# Mutating an antibody Fv against a DUF4406 domain

An aspartate in a surface loop marks this site, with several side chains of the starting antibody gathered around its carboxylate. The target is a DUF4406 domain-containing protein from Longicatena caecimuris, possibly just one domain of it. All structures and effects described here are computational predictions of the interface, not measurements.

Target sequence: MKIYIAGSVTYSCAYKIEFEDTVQRLKSLGCDVLNPVRSEVKGYKRRIDEGLKKLIQCDAIYLIRGYENSEDAKLELQYAKTVGLMIIYG

Starting heavy and light variable domains: VH: EVKLVESGEGLVKPGGSLKLSCAASGFTFSKYIMSWVRQTPEKRLDWVAYIIGHKGTAYYADTVKGRFTISRDNARNTLYLQMSSLKSEDTAMYYCTRIINEDYSNYFDVWGTGTTVTVSS VL: DIVMTQSQKFMSTSVGDRVSVTCKASQNSQIKVAWYQQKSGQSPKVVIYSNSNRSSGVPDRFTGSGSGTDFTLTISNVQSEDLAEYFCHQFFPNLVTFGGGTKLEIK

This is the structural model for those sequences.
Amino acid sequence: MKIYIAGSVTYSCAYKIEFEDTVQRLKSLGCDVLNPVRSEVKGYKRRIDEGLKKLIQCDAIYLIRGYENSEDAKLELQYAKTVGLMIIYG
Amino acid sequence: EVKLVESGEGLVKPGGSLKLSCAASGFTFSKYIMSWVRQTPEKRLDWVAYIIGHKGTAYYADTVKGRFTISRDNARNTLYLQMSSLKSEDTAMYYCTRIINEDYSNYFDVWGTGTTVTVSS
Amino acid sequence: DIVMTQSQKFMSTSVGDRVSVTCKASQNSQIKVAWYQQKSGQSPKVVIYSNSNRSSGVPDRFTGSGSGTDFTLTISNVQSEDLAEYFCHQFFPNLVTFGGGTKLEIK
């Protein structure tokens, strides 16, 4: 299962450990986890386009805890819902 | 009203094949992950497979991999389960189910009435 | 694998009583539990999702609780229509598992 990671990278050390454990578990189950679009991508439209290009290849979206504070992640979530992707919460 | 109606019940010998169908109505079928869940004669519930909405990528429990194929026809609002190399352990009531995502969880919010598969010598 | 264990296979109760059905997960992975009710001759029906949320049309005498590895479905003021088998369930990608079920009976 190809999994797109969505959300902000700003989180606590404990939350980061939980996130990394979850990703390792998904990989051990044979899932292919795609890295999030990096914030250094310049231009809002370019960042959204690159994220959607990755998301289109996936069967699931993984929402990092705190994703509600990311406009990119909320847009990506709406796309995932519209096309019937699996939604996974951090 | 959301409805799921299964068909294709049968009695088959070990090694045989059977195809189940599920007619869906009352919702936008292509937006939802659809699934098969079976209930053994001992009343245990086992997940069988699910299939992604628009993209149609399929995923299986280890116990049925390579023997069962889940598929969907979004134009006809129909879910299928092609079963082959059937074993006595596959004897169960087969339910068509819809997976919903709500309040940070995924669960089976709609179940069909079920269709019986019996695998017996 | 995540194993969901319902240690009590049968429970006896009386109308008006309060009963609790328990479910234990073999691992703590921020599990969100759903509870299904299955009456004799019927399909399962979700009554609780996301640990504690009641599904539409479910009476408020049904409450879900728990976190981590220990989860509970509580039915207060039990009614005759609540006599059913109850299954807990967890959903993780490619790993969907149910508890073994708990059958609720009247004494």
């Amino acid at each position: 299962m190809k999994i797109y990671i969505a959300g902000s990278v700003t989180y606590s050390c404990a939350y980061k450990i939980e996130f990394e454990d979850t990703v390792q578990r998904l990989k051990s189950l044979g899932c292919d986890v795609l890295n999030p679009v990096r914030s250094e991508v310049k231009g809002y439209k370019r960042r959204i386009d690159e994220g959607l290009k990755k998301l289109i290849q996936c069967d699931a979206i993984y929402l990092i805890r705190g994703y509600e504070n990311s406009e990119d992640a909320k847009l990506e979530l709406q796309y995932a819902k519209t096309v019937g992707l699996m939604i996974i919460y951090g | 009203e959301v409805k799921l109606v299964e068909s294709g019940e049968g009695l088959v010998k070990p090694g045989g094949s059977l195809k189940l169908s599920c007619a869906a109505s009352g919702f936008t079928f292509s937006k939802y992950i659809m699934s098969w869940v079976r209930q053994t004669p001992e009343k245990r519930l086992d997940w069988v497979a699910y299939i992604i909405g628009h993209k149609g990528t399929a995923y299986y429990a280890d116990t049925v991999k390579g023997r069962f194929t889940i598929s969907r026809d979004n134009a006809r609002n129909t879910l299928y389960l092609q079963m082959s190399s059937l074993k006595s352990e596959d004897t169960a009531m087969y339910y068509c189910t819809r997976i919903i995502n709500e309040d940070y969880s995924n669960y089976f919010d709609v179940w069909g009435t079920g269709t019986t598969v019996t695998v017996s010598s | 694998d995540i194993v969901m264990t319902q240690s009590q296979k049968f429970m006896s109760t009386s109308v008006g009583d309060r009963v609790s059905v328990t479910c234990k997960a073999s691992q703590n992975s921020q599990i969100k539990v759903a509870w299904y009710q299955q009456k004799s001759g019927q399909s399962p029906k979700v009554v609780i999702y996301s640990n504690s949320n009641r599904s539409s049309g479910v009476p408020d005498r049904f409450t879900g609780s728990g976190s981590g590895t220990d989860f509970t479905l509580t039915i207060s003021n039990v009614q005759s229509e609540d006599l059913a088998e109850y299954f807990c369930h967890q959903f993780f990608p490619n790993l969907v598992t149910f508890g073994g079920g708990t059958k609720l009976e009247i004494k």

Residues are numbered sequentially along each chain, without an antibody numbering scheme. The aspartate is target Asp59, and it faces CDR-H2. Nearby, CDR-H3 lies against target Ile87 and Tyr89, while CDR-L3 covers a hydrophobic patch that includes target Met1, Leu26, Leu29, Met86 and Ile88. Each mutant is built on and compared with the running best, initially the starting design.

Mutant 1. Heavy Ile52 to Ala is predicted to bind far more weakly. The isoleucine rests against target Asp59 and Leu85, whereas the alanine mutant has no reliable modelled placement. A lone methyl group may be too little to support this part of CDR-H2, and Ile52 stays.

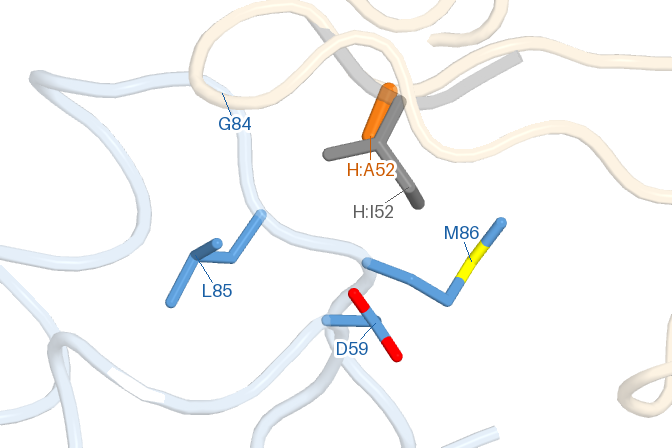
Heavy Ile52 to Ala near target Asp59 and Leu85, with the old side chain gray, the new one orange and target residues blue. The close-ups each come from a single predicted structure, whose polar contacts are dashed; a bond that most other predictions lack is treated as absent in the text.

Mutant 2. Heavy Lys55 to Asp, together with light Ser29 to Leu, is expected to reduce affinity sharply. Lys55 forms a salt bridge with target Asp59 and a hydrogen bond to the target Gln57 backbone, while Ser29 has no stable contact. The mutant's placement is uncertain. Repulsion from Asp59 is a plausible cause, though this pair alone cannot establish it.

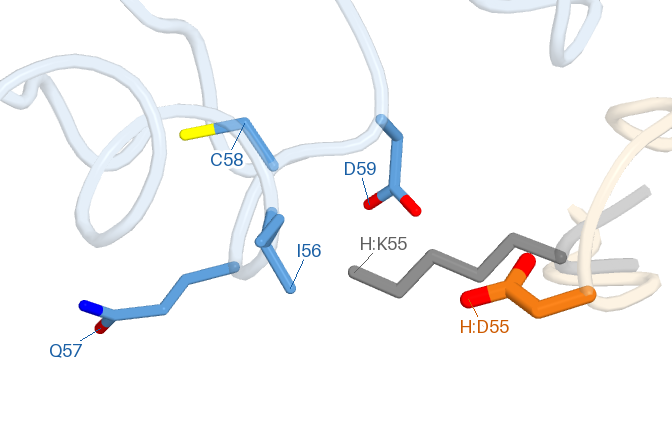
Heavy Lys55 to Asp beside target Gln57 and Asp59.

Mutant 3. Heavy Ser105 to Trp leaves predicted binding about the same. The serine only grazes target Tyr89, and the large indole finds no lasting partner. Elsewhere, heavy Asn101 and Tyr104 lose hydrogen bonds while light Gln30 and Pro93 gain packing, with no net benefit.

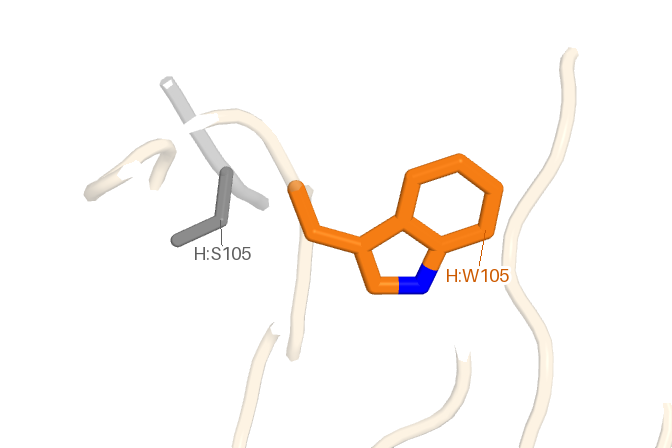
Heavy Ser105 to Trp, with no target residue near enough to draw.

Mutant 4. For light Gln30 to Lys, the predicted effect is neutral. The glutamine brushes target Glu18 and Arg65. Lysine forms a salt bridge with Glu18 but also brings its positive charge close to Arg65, so attraction and repulsion may cancel.

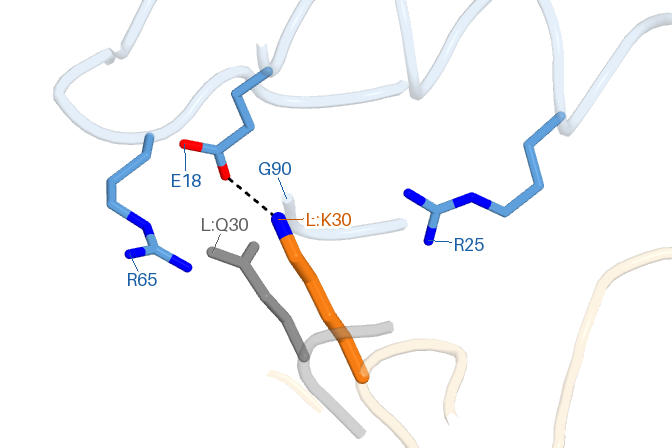
Light Gln30 to Lys near target Glu18 and Arg65.

Mutant 5. Light Ser29 to Asp is expected to make little difference to affinity. Where serine has no regular partner, aspartate just reaches target Arg25. The charges are complementary, but such a glancing contact probably contributes little.

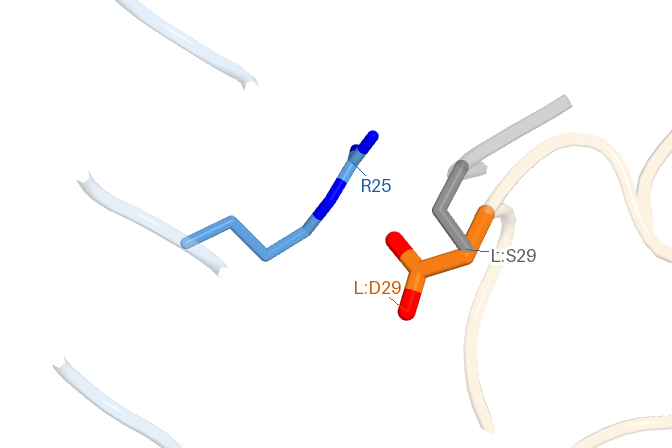
Light Ser29 to Asp near target Arg25.

Mutant 6. With heavy Ile33 to Asn and heavy Ile52 to Tyr, the Fv is predicted to bind more weakly. Ile33 lies against target Leu85 and Met86, and Ile52 against target Asp59 and Leu85. The mutant cannot be placed with confidence. A polar amide facing hydrophobic residues, a crowding aromatic ring, or both could be responsible.

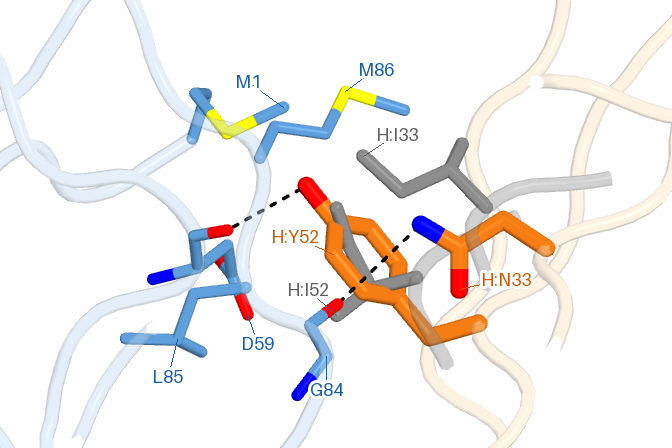
Heavy Ile33 to Asn and heavy Ile52 to Tyr near target Asp59, Leu85 and Met86.

Mutant 7. Light Gln30 to Glu has essentially no effect on predicted affinity. Glutamine's faint contacts with target Glu18 and Arg65 disappear, and heavy Tyr104 loses its hydrogen bond to target Glu68. Neither charge helps at position 30, which suggests that it is peripheral. The starting design remains the running best.

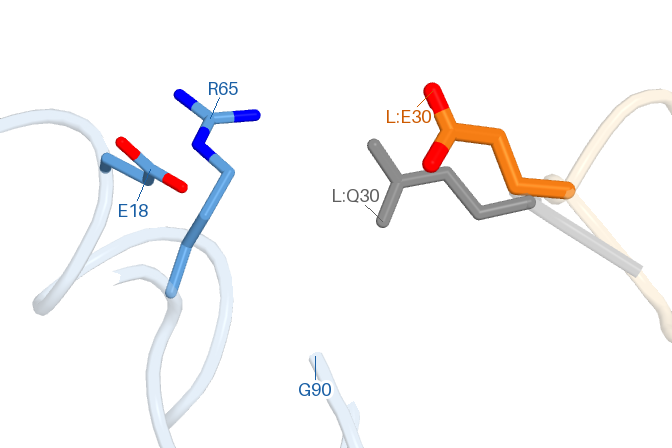
Light Gln30 to Glu near target Glu18 and Arg65.

Mutant 8. The predicted effect of heavy Ile52 to Phe with heavy Thr57 to Pro is negative. Phe52 keeps contact with target Asp59 but trades Leu85 for Met1 and Met86. Pro57 still touches Asp59 but lacks threonine's hydroxyl to hydrogen-bond with it. Heavy Gly53 and His54 also lose their backbone hydrogen bonds to target Gly84 and Val83, suggesting that either mutation, or both, displaces the loop.

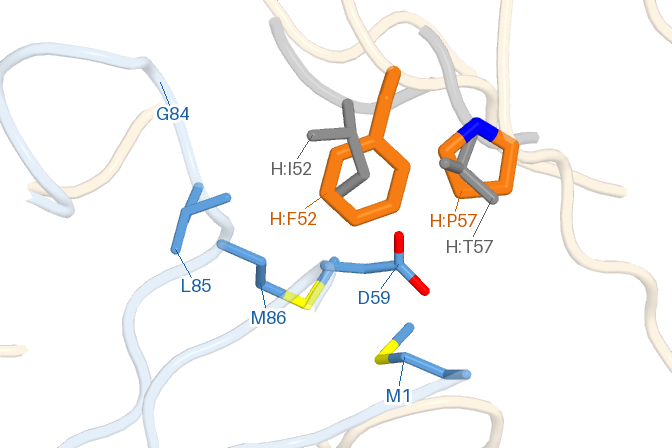
Heavy Ile52 to Phe and heavy Thr57 to Pro near target Met1, Asp59 and Met86.

Mutant 9. Combining heavy Thr57 to Met with light Ser29 to Asp is expected to reduce affinity. Asp29 now forms a salt bridge with target Arg25. However, Met57 touches target Asp59 without threonine's hydrogen bond, and heavy Ile52 and Lys55 stop packing against that aspartate. Since Asp29 alone is neutral, replacing Thr57 is the likely cause.

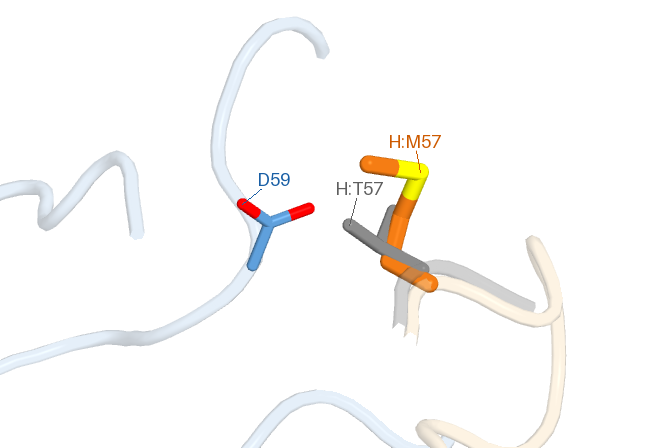
Heavy Thr57 to Met beside target Asp59.

Mutant 10. Light Pro93 to Leu is predicted to bind more tightly, and it becomes the running best. Proline touches target Met1, Leu26, Met86 and Ile88, while leucine keeps only Met1 and Ile88. Heavy Tyr104 also loses its hydrogen bond to target Glu68. The contacts do not explain the gain, though leucine may fit the hydrophobic patch better or let the loop relax.

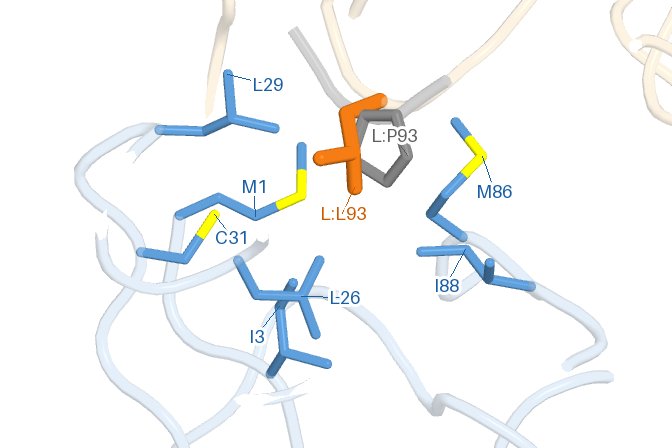
Light Pro93 to Leu among target Met1, Leu26, Met86 and Ile88.

Mutant 11. Light Leu93 to Arg plus light Leu95 to Ile has a strongly negative predicted effect. Leu93 sits against target Met1 and Ile88, whereas Leu95 only skims target Leu29. No dependable arrangement emerges for the mutant. Burying a charge in a hydrophobic patch seems the likelier problem, but neither mutation is tested alone.

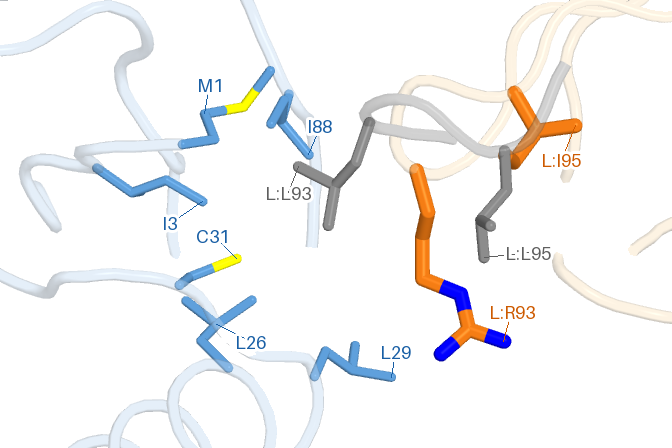
Light Leu93 to Arg and light Leu95 to Ile near target Met1, Leu29 and Ile88.

Mutant 12. Heavy Tyr104 to Arg is expected to enhance affinity, and it joins light Leu93 in the running best. Arginine preserves tyrosine's packing against target Tyr89 and adds a salt bridge with target Glu68. Its long chain can lie along the ring while its charged tip reaches the carboxylate. This apparently outweighs the loss of the hydrogen bond from heavy Asn101 to Tyr89.

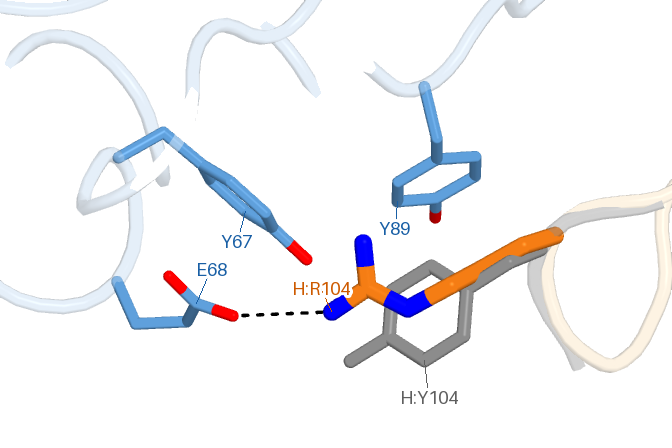
Heavy Tyr104 to Arg beside target Glu68 and Tyr89.

Mutant 13. Predicted binding holds steady with heavy Lys31 to Gln. Both side chains lean on target Thr82, so the lysine's charge appears to add little here. Lys31 is retained.

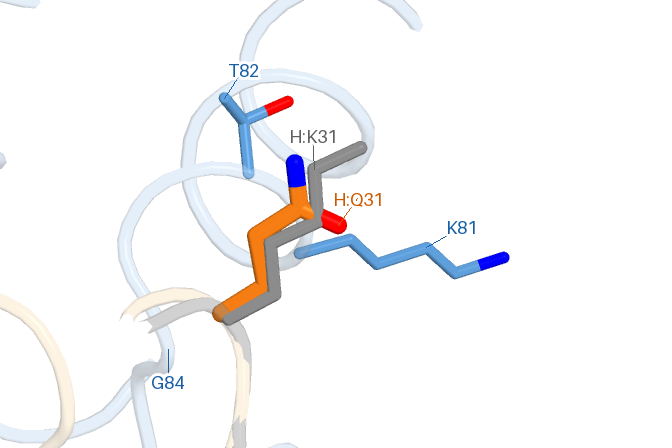
Heavy Lys31 to Gln near target Lys81 and Thr82.

Mutant 14. Heavy Ile52 to Thr with light Phe91 to Ile is predicted to bind more tightly, and both enter the running best. Thr52 gives up isoleucine's packing on target Asp59 and Leu85, only brushing Asp59 and Gly84. Ile91 keeps phenylalanine's contact with target Met86, while light Phe92 gains target Ile88 and light Asn94 gains target Met1. Smaller side chains may let CDR-L3 settle closer, but the credit cannot be divided. Unlike alanine, threonine keeps isoleucine's beta branch, which might support CDR-H2.

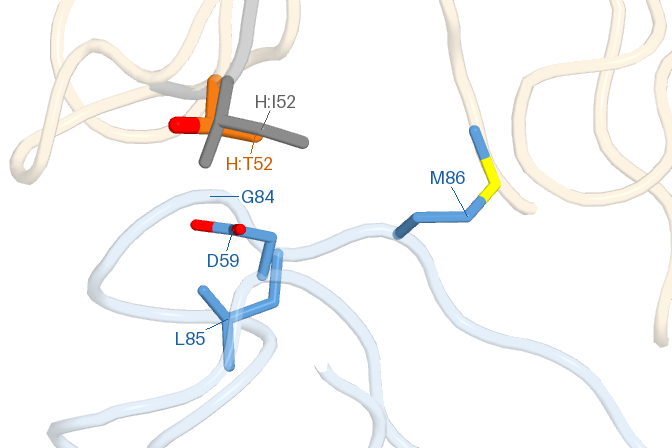
Heavy Ile52 to Thr near target Asp59, Gly84 and Leu85.

Mutant 15. Heavy Lys31 to Ser, paired with light Ser29 to Leu, leaves expected affinity roughly unchanged. Ser31 exchanges packing against target Thr82 for a hydrogen bond to its backbone, apparently an even trade. Light Leu29, like the serine it replaces, makes no persistent contact. Neither is carried forward.

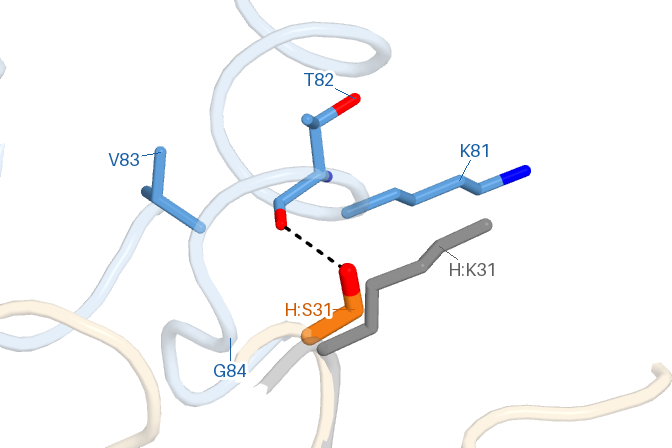
Heavy Lys31 to Ser near target Thr82 and Val83.

Mutant 16. On its own, light Ser29 to Leu has a neutral predicted effect. The new side chain reaches target Leu29, a contact that serine lacks, but brings no evident benefit. Although the background now differs, this tolerance points to heavy Lys55 to Asp as the damaging change in mutant 2.

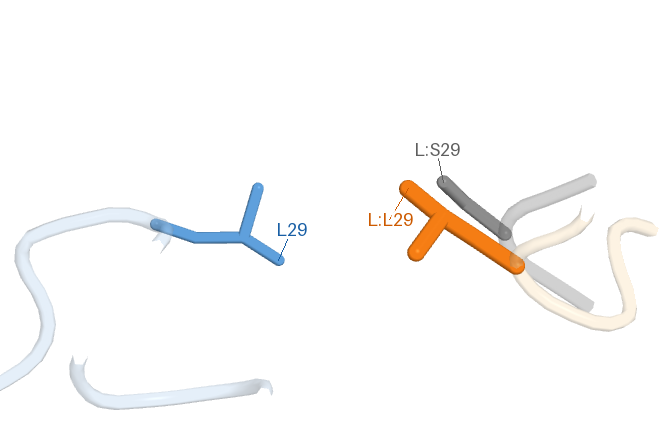
Light Ser29 to Leu beside target Leu29.

Mutant 17. Heavy Gly53 to Asp is expected to reduce affinity greatly. Glycine's backbone hydrogen bond to target Gly84 vanishes, and aspartate finds no stable partner. Heavy His54 shifts toward target Ile56 and Leu85, while heavy Lys31 loses target Thr82 and heavy Ile33 loses Leu85. The close approach of the backbones probably leaves little room for a side chain, or requires a conformation that favors glycine.

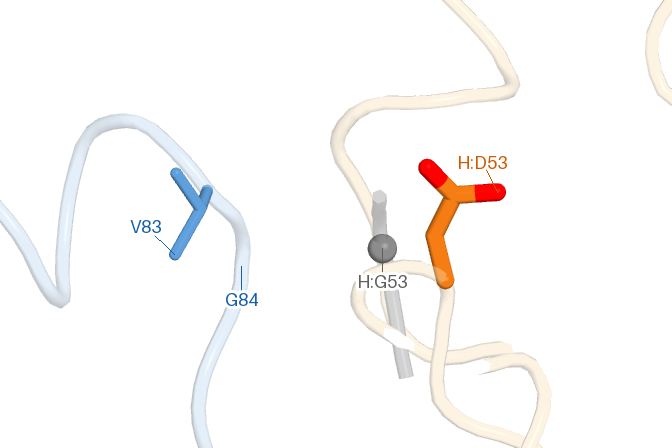
Heavy Gly53 to Asp beside target Val83 and Gly84.

The best design overall is mutant 14, which carries heavy Ile52 to Thr, heavy Tyr104 to Arg, light Phe91 to Ile and light Pro93 to Leu. It is predicted to bind far more tightly than the starting design, with a confidently modelled interface.

Final sequences: VH: EVKLVESGEGLVKPGGSLKLSCAASGFTFSKYIMSWVRQTPEKRLDWVAYITGHKGTAYYADTVKGRFTISRDNARNTLYLQMSSLKSEDTAMYYCTRIINEDRSNYFDVWGTGTTVTVSS VL: DIVMTQSQKFMSTSVGDRVSVTCKASQNSQIKVAWYQQKSGQSPKVVIYSNSNRSSGVPDRFTGSGSGTDFTLTISNVQSEDLAEYFCHQIFLNLVTFGGGTKLEIK

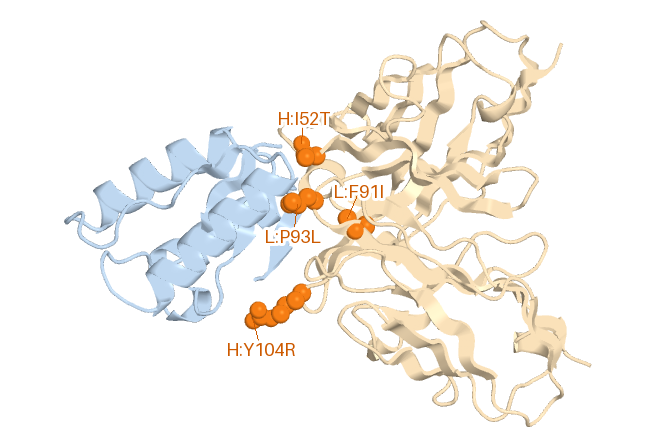
The final complex, with the target pale blue, the binder pale orange and the side chains that differ from the start as orange spheres.

Around target Asp59, the predictions favor a positive charge at heavy 55 and hydroxyl donors at heavy 57 and 59, although heavy Tyr59 is never varied. They favor glycine at heavy 53, where it and heavy His54 pair with the backbone of target Gly84 and Val83. Heavy 52 seems to suit a modest beta-branched residue, and arginine at heavy 104 serves both target Glu68 and Tyr89.

Over target Met1, Leu85, Met86 and Ile88, the best models place hydrophobic side chains: heavy Ile33 and light Ile91, Phe92 and Leu93. The predictions argue against acids at heavy 53 and 55, alanine at heavy 52 and losing the hydroxyl at heavy 57. Less certainly, because they appear only in paired mutations, aromatic rings at heavy 52, a polar residue at heavy 33 and a charge at light 93 are also best avoided. Heavy 31 and 105 and light 29 and 30 tolerate change but offer no predicted gain.